# Side-chain preferences of a minibinder for the protease Prp

The starting design is a 92-residue minibinder that lays two helices against a largely helical face of Prp, the ribosomal processing cysteine protease of Bacillota. All structures and binding effects described here are computed, not measured.

Target: MIKVKIKKDKNSHIIEYRVYGHAGFDEYGKDIVCSAVSALTQAVVIGLKEVAGIEIDYSVNGDALRCSLPPLEDYKRREADILLNTMCLALDNIKSSYPSNLTVIEEEV

Starting design: DDDDDDDDDDDRLVELLFDSAILAMRHLKKISDNEEATRFAYDLIVETAIRVAKTLIVDLEEALEDFRERMKEIAGEDEARELFRRAMRRVQ

A model of the two together, with the target as the first chain:
């Protein structure tokens, strides 16, 4: 099972996300879910860093990815929000199709 | 509201979405060794980007044409055409 944790500030802006684990093992949906989640979460890192030019705090260790955003000006906040919320919409679609392979948890600061 | 500033900002967000999607597809192509899972991820990336772009601006024709052309560089002409067709069908 893959776990995605979304951290939001008081204004419901996403300021950090973390991706833990693999899809586990053995079922047909697991390779697909692992690939899709990896692609989406990496796409957002690439979009934030390479396209929006945001100095993110990004790390990958073994089973976990972490992406944290610094305080942002309004213009950059909008760019980050569109990418991050697009990721969440896509994750919701995956979760609807493969509820045993992905969980998404939101946390407030 | 007919404010041109709003239109320019949303056009830039659509460019950001499509540029980010293209870079993600290119990256996935370089590292993936599972073509079936890669195709699923491509479908998801393309569909979601188009769905969100449609909420931002009304006239997407030029942006969509550019996006489709850029997908050809990554997936080839036939595959890109099918990816785009499936995504447009699903966002209707």
């Amino acid at each position: 099972m893959i776990k995605v944790k979304i951290k939001k500030d008081k204004n419901s802006h996403i300021i950090e996300y973390r991706v833990y684990g693999h899809a586990g093992f053995d079922e047909y949906g697991k390779d697909i879910v692992c690939s899709a989640v990896s692609a989406l979460t990496q796409a957002v890192v690439i979009g934030l860093k390479e396209v929006a030019g945001i100095e993110i705090d990004y790390s990958v260790n073994g089973d976990a990815l972490r992406c944290s955003l610094p305080p942002l000006e309004d213009y950059k906040r909008r760019e980050a929000d569109i990418l991050l919320n697009t990721m969440c919409l896509a994750l919701d679609n995956i979760k609807s199709s493969y509820p045993s392979n992905l969980t998404v948890i939101e946390e407030e600061v | 509201d007919d404010d041109d500033d709003d239109d320019d900002d949303d056009d830039r967000l659509v460019e950001l979405l499509f540029d980010s999607a293209i870079l993600a597809m290119r990256h996935l192509k370089k590292i993936s060794d599972n073509e079936e899972a890669t195709r699923f991820a491509y479908d998801l990336i393309v569909e979601t980007a188009i769905r969100v772009a449609k909420t931002l601006i009304v006239d997407l024709e030029e942006a969509l044409e550019d996006f489709r052309e850029r997908m050809k560089e990554i997936a080839g002409e036939d595959e890109a055409r099918e990816l785009f067709r499936r995504a447009m069908r699903r966002v209707q």

On the binder's first helix, Asp10 forms a salt bridge with target Arg78, while Leu13, Leu16 and Leu17 cover a patch around target Val51, Ile82 and Leu83. The helix continues past target Ile46, Ala43 and Ala39. The second helix runs back alongside it, placing Phe40 on target Ile32, Leu44 on target Ala90 and Ile94, and Val52 and Leu56 on target Ile82. Each mutant is made from the best design so far, and all replacements are in the binder.

## The surfaces around target Ile82 and Ile94

With glutamine in place of Asp9 and isoleucine in place of Val52, the binder is predicted to hold the target more loosely than the starting design. Asp9 originally grazes target Tyr75 and Arg78, and Val52 rests on target Ile82 and Thr86. The mutant cannot be placed reliably, so its contacts offer no explanation.

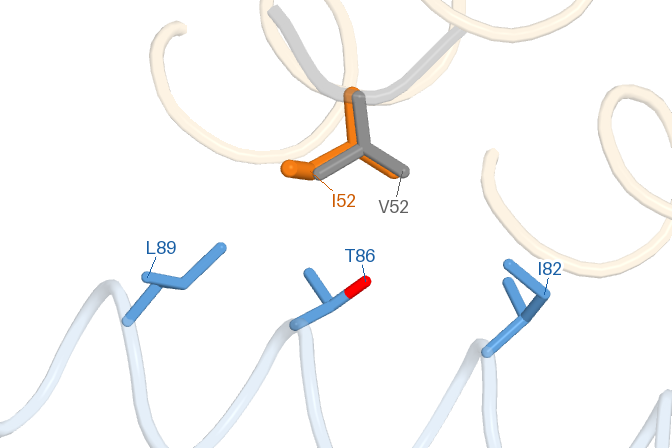
Isoleucine (orange) in place of Val52 (gray), beside target Ile82, Thr86 and Leu89 (blue). Here and below, any dashes link polar atoms that lie close in one sampled model; some don't hold up in repeat predictions, and the text doesn't count them.

Once phenylalanine is put in place of Leu44 and tyrosine in place of Leu56, binding is expected to decrease. Leu44 sits among target Leu40, Ala90, Asn93 and Ile94, and Leu56 meets target Ile82. Aromatic rings may be too bulky at one or both sites, although the mutant's position on the target is uncertain.

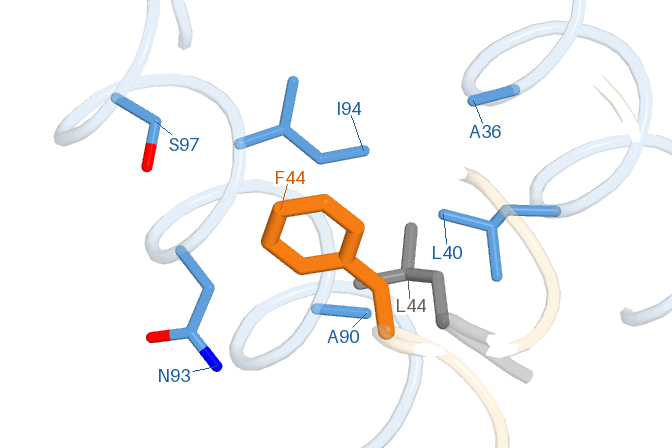
Phenylalanine in place of Leu44, with target Leu40, Ala90, Asn93 and Ile94.

A mutant with leucine in place of Arg12 and tyrosine in place of Leu16 is computed to bind far more weakly than the starting design. Arg12 only skims the target, whereas Leu16 nestles against target Val51, Ala52, Glu79 and Leu83. No dependable arrangement emerges, but crowding by the larger tyrosine is a plausible cause.

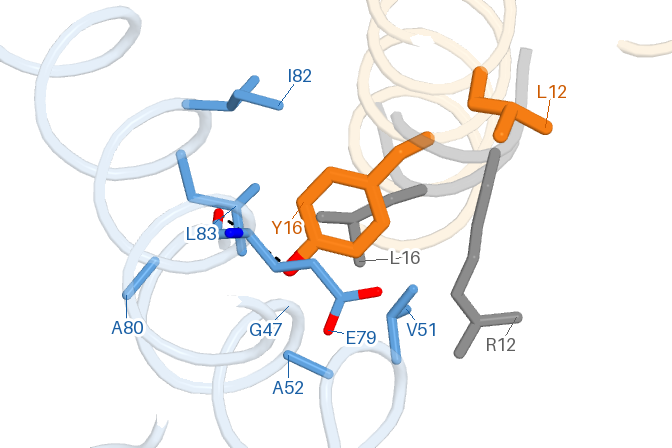
Tyrosine in place of Leu16 and leucine in place of Arg12, near target Val51, Glu79 and Leu83.

Phenylalanine in place of Leu44, paired with isoleucine in place of Val52, gives looser predicted binding. Whether the original contacts around target Ile94 and Ile82 survive is unclear, because the complex is poorly defined. Both replacements add bulk and both have now appeared in two losing pairs, but neither is tested alone.

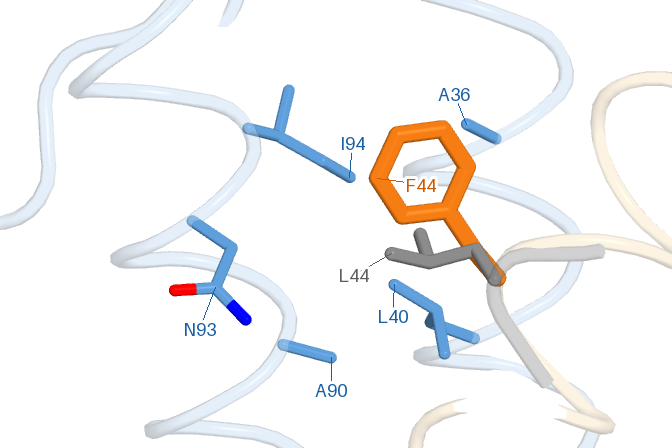
Phenylalanine in place of Leu44, among target Ala36, Leu40, Ala90 and Ile94.

With aspartate in place of Leu16 and serine in place of Leu44, binding is expected to fall. Two leucines that cover mostly nonpolar surface become short polar residues, and the mutant finds no trustworthy placement. An acid near target Glu79 and Leu83 may be costly, though the pair cannot show what serine contributes.

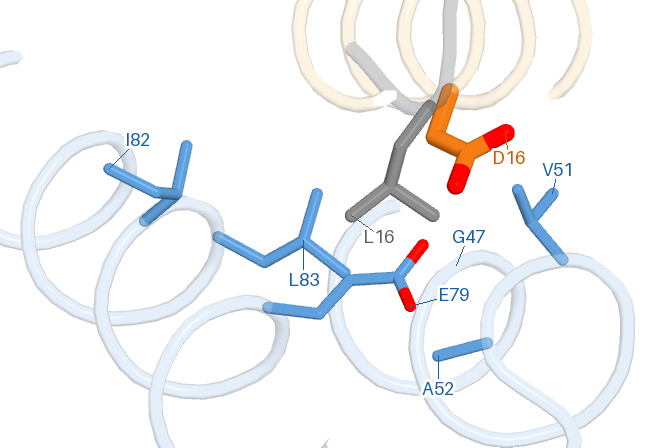
Aspartate in place of Leu16, near target Val51, Glu79 and Leu83.

The mutant with methionine in place of Leu13 and phenylalanine in place of Leu16 is modelled as binding much more weakly. Leu13 normally lies along target Arg78, Glu79 and Ile82, beside the site occupied by Leu16. The new contacts are unresolved, but another large loss with a ring at position 16 suggests limited room there.

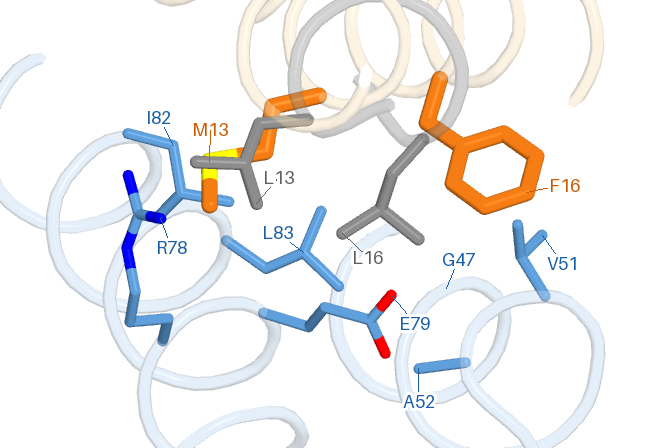
Phenylalanine in place of Leu16 and methionine in place of Leu13, overlaid on the earlier design's pose near target Val51, Arg78, Glu79 and Leu83.

Asparagine in place of Arg12 and phenylalanine in place of Leu28 are predicted to loosen binding, leaving the starting design ahead. Asn12 makes no lasting contact, while Phe28 keeps the leucine's contact with target Ala39 and also reaches target Ser35. These contacts do not readily explain the loss.

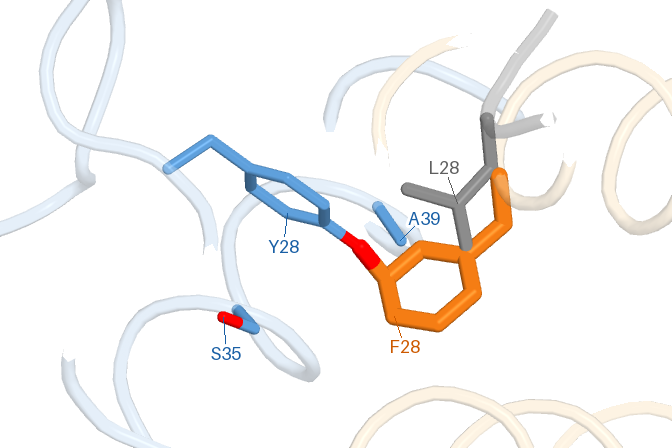
Phenylalanine in place of Leu28, beside target Tyr28, Ser35 and Ala39.

With valine in place of Leu16 and glutamine in place of Val52, binding is expected to increase greatly. Val16 keeps target Val51, Glu79 and Leu83 but gives up Ala52, and Gln52 keeps target Ile82 but gives up Thr86. Binder Arg12 gains a hydrogen bond to the backbone of target Val51. The shorter valine may let the first helix settle more closely, although either replacement could be responsible. Both are carried forward.

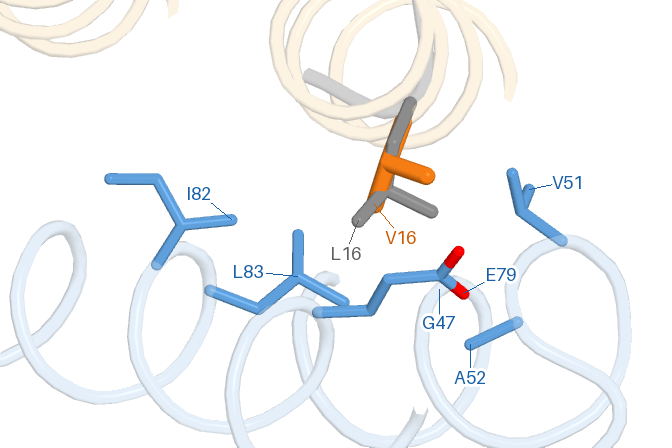
Valine in place of Leu16, with target Val51, Ala52, Glu79 and Leu83.

## The rim and the central face around target Ala43

A mutant with lysine in place of Glu47 and phenylalanine in place of Leu56 is computed to bind more weakly than the best design so far. Lys47 loses the glutamate's faint contact with target Asn93, and Phe56 meets target Ile82 as leucine does. The ring finds no new partner, but the cause of the loss is unclear.

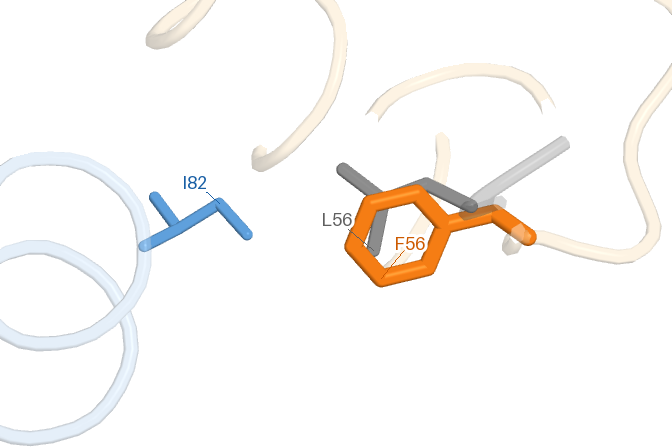
Phenylalanine in place of Leu56, beside target Ile82.

Methionine in place of Leu17 and valine in place of Ala41 give far looser predicted binding. Leu17 sits firmly on target Ile82 and Thr86, which Met17 only brushes. Ala41 skims target Ala39, whereas Val41 presses on target Ala36, and binder Thr48 gains target Thr86. Poorer packing at position 17 may outweigh these gains, or valine may hold the helices off the surface.

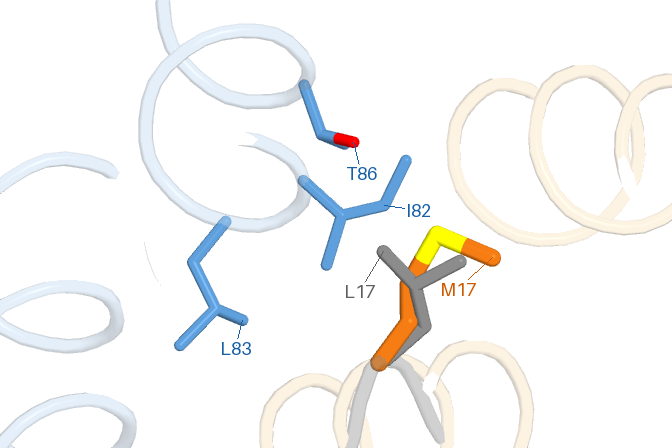
Methionine in place of Leu17, near target Ile82, Leu83 and Thr86.

Once glutamate is put in place of Asp9 and asparagine in place of Ile45, binding is expected to drop sharply. In the best design so far, Asp9 forms a salt bridge with target Arg78, and Ile45 lightly meets target Ala39 and Leu40. The mutant has no reliable placement, so a disturbed salt bridge and an amide in nonpolar surroundings both remain possible causes.

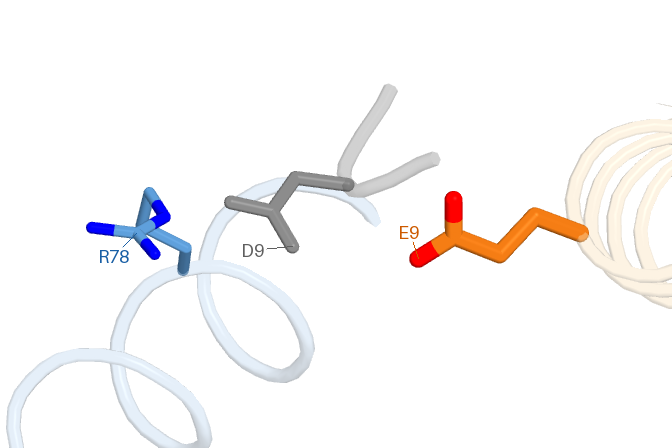
Glutamate in place of Asp9, overlaid on the earlier design's pose beside target Arg78.

With threonine in place of Ser20 and valine in place of Ala37, the binder is modelled as binding more weakly. Both original residues make only marginal contact. Thr20 now lies against target Ala43, Gly47 and Leu83, and Val37 against target Asp31 and Ile32. The second helix gains further contacts, but binder Ala24 and His27 lose target Ala43 and Ile46 respectively, suggesting that added bulk shifts the first helix.

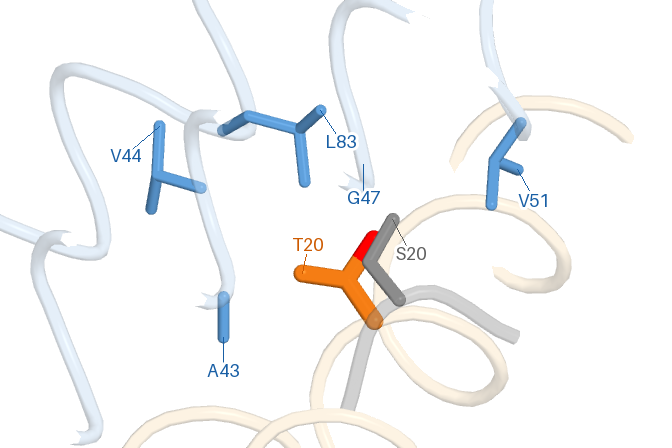
Threonine in place of Ser20, with target Ala43, Gly47, Val51 and Leu83.

Valine in place of both Ala24 and Leu44 is predicted to loosen binding. Position 24 stays on target Ala43. Val44 keeps target Ile94 and exchanges Asn93 for Ala90, while binder Thr48 gains target Thr86. These modest changes leave the result unexplained.

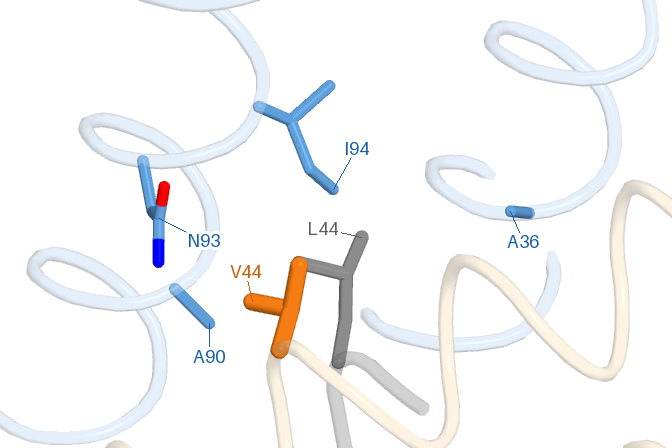
Valine in place of Leu44, among target Ala36, Ala90, Asn93 and Ile94.

With aspartate in place of Val16 and valine in place of Ala37, binding is expected to decrease greatly. Val16 covers target Val51, Glu79 and Leu83, while Ala37 just reaches target Ser35. The mutant's arrangement is uncertain, but burying a carboxylate beside a glutamate is a likely penalty.

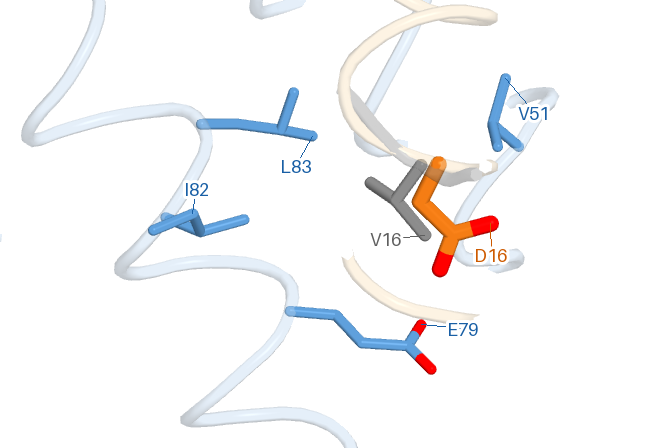
Aspartate in place of Val16, overlaid on the earlier design's pose near target Val51, Glu79 and Leu83.

## The second helix along target Ala90 and Ile32

A mutant with leucine in place of Ile45 and alanine in place of Thr48 is computed to bind more strongly than the best design so far. Leu45 rests squarely on target Leu40, which isoleucine only grazes. Thr48 lies against target Ala90, whereas Ala48 makes light contact with target Thr86 and Ala90. Removing two β-branched side chains may improve the fit and favor the helix. Both replacements are kept.

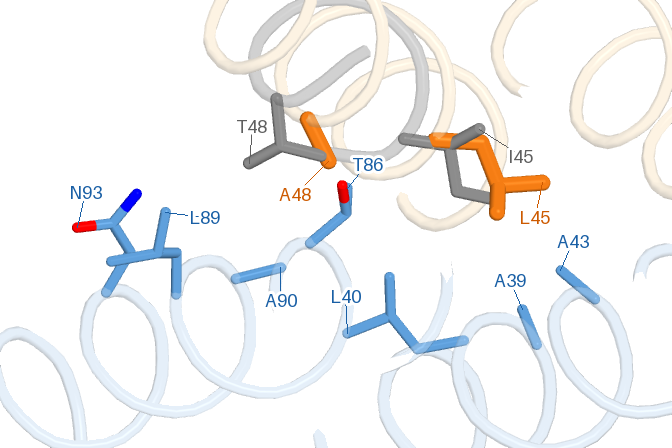
Alanine in place of Thr48 and leucine in place of Ile45, with target Leu40, Thr86 and Ala90.

Leucine in place of Phe40 and serine in place of Leu44 give tighter predicted binding. Phe40 contacts target Ile32 and Ala36, and the new leucine adds target Val33, Ile94 and Tyr98. Ser44 keeps target Ile94, trades Ala36 for Ala90 and makes a backbone hydrogen bond with target Asn93. Binder His27, Ile31 and Ala37 gain packing, while Arg12 and Ala24 lose some.

The smaller pair may seat the helix more closely. Serine's earlier appearance in a losing mutant came alongside Asp16 and Phe40, so its value may depend on context. Both replacements are carried forward.

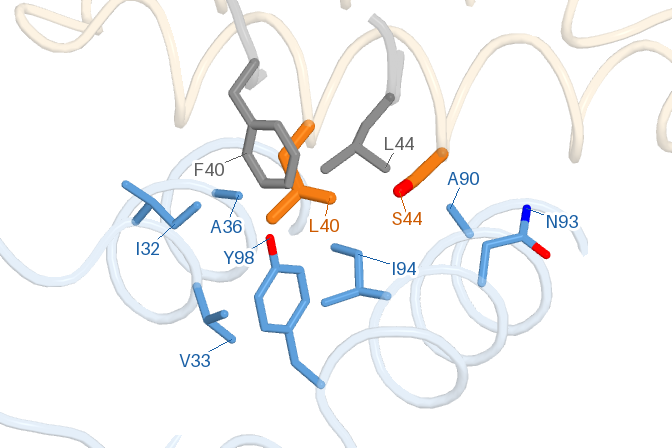
Leucine in place of Phe40 and serine in place of Leu44, near target Ile32, Asn93, Ile94 and Tyr98.

## The first helix along target Ile46 and Val51

Once phenylalanine is put in place of Leu23 and tyrosine in place of His27, binding is expected to fall far below that of the best design so far. Phe23 presses on target Ile46, Glu50 and Val51, which leucine only skims. Tyr27 retains the histidine's contacts with target Ala43 and Ile46 and adds Gln42. The broader contact does not account for the loss.

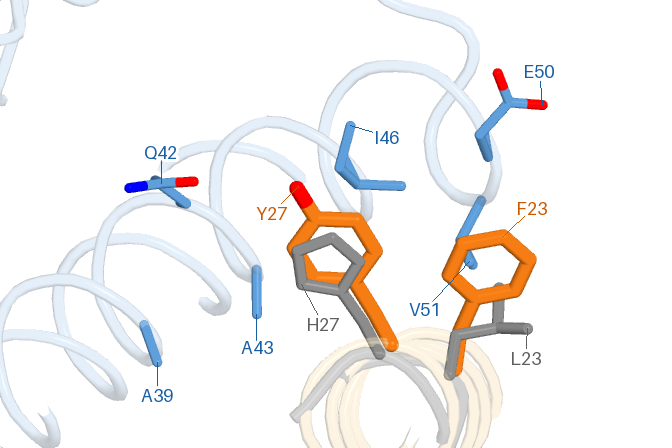
Tyrosine in place of His27 and phenylalanine in place of Leu23, with target Gln42, Ile46, Glu50 and Val51.

Aspartate in place of Val16 and valine in place of Ala37, now applied to the updated design, are modelled as binding far more weakly. Asp16 stays on target Val51 and Glu79 and hydrogen-bonds to target Tyr75, but it loses target Leu83 and brings its negative charge close to that of Glu79. Val37 extends the alanine's contact with target Ile32 to Ser35 and Ala36. Repulsion and lost nonpolar packing probably outweigh the hydrogen bond, although valine may share the cost.

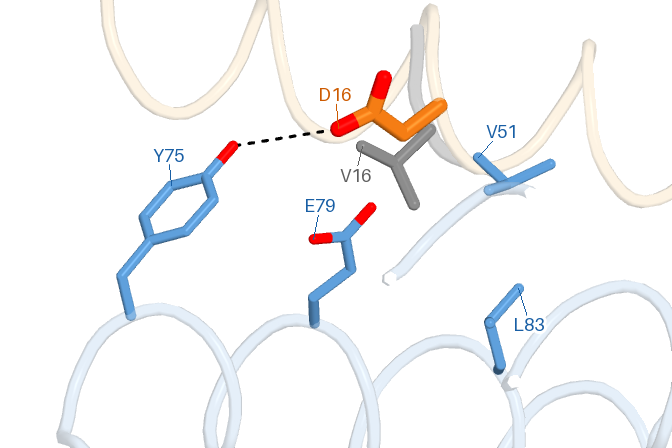
Aspartate in place of Val16, with target Val51, Tyr75, Glu79 and Leu83.

## The whole interface

The best design overall carries Val16, Leu40, Ser44, Leu45, Ala48 and Gln52. It is predicted to bind far more strongly than the starting design, and its interface is modelled with confidence.

Final design: DDDDDDDDDDDRLVEVLFDSAILAMRHLKKISDNEEATRLAYDSLVEAAIRQAKTLIVDLEEALEDFRERMKEIAGEDEARELFRRAMRRVQ

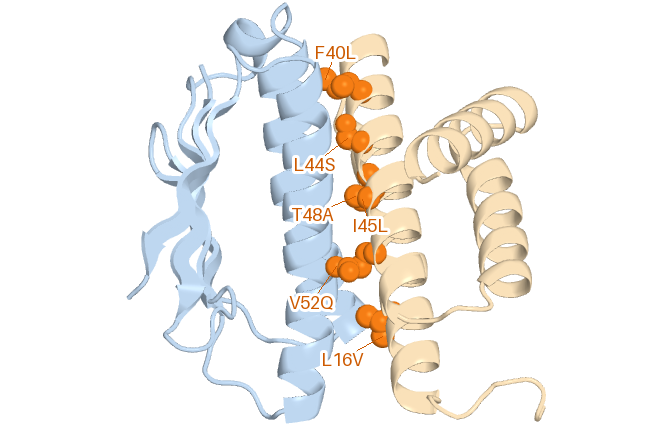
The final complex, with the target in pale blue, the binder in pale orange and the side chains that differ from the start as orange spheres.

The predictions favor compact, mostly aliphatic side chains against this face of Prp. On the binder's first helix, Leu13, Val16 and Leu17 cover the patch formed by target Val51, Glu79, Ile82 and Leu83, while His27, Leu28 and Ile31 follow target Ile46, Ala43 and Ala39. On the second, leucines at positions 40 and 45 engage the target's Ile32 region and Leu40 respectively, small residues at 44 and 48 lie over target Ala90, and Gln52 and Leu56 meet target Ile82.

Because the replacements come in pairs, these preferences are best read as combinations. The predictions disfavor an acid or aromatic ring at binder position 16, and mutants that introduce larger aromatic side chains at 23, 27, 28, 44 or 56 also fare worse. They favor side chains that fit the available space over bulk added merely to touch more of the target.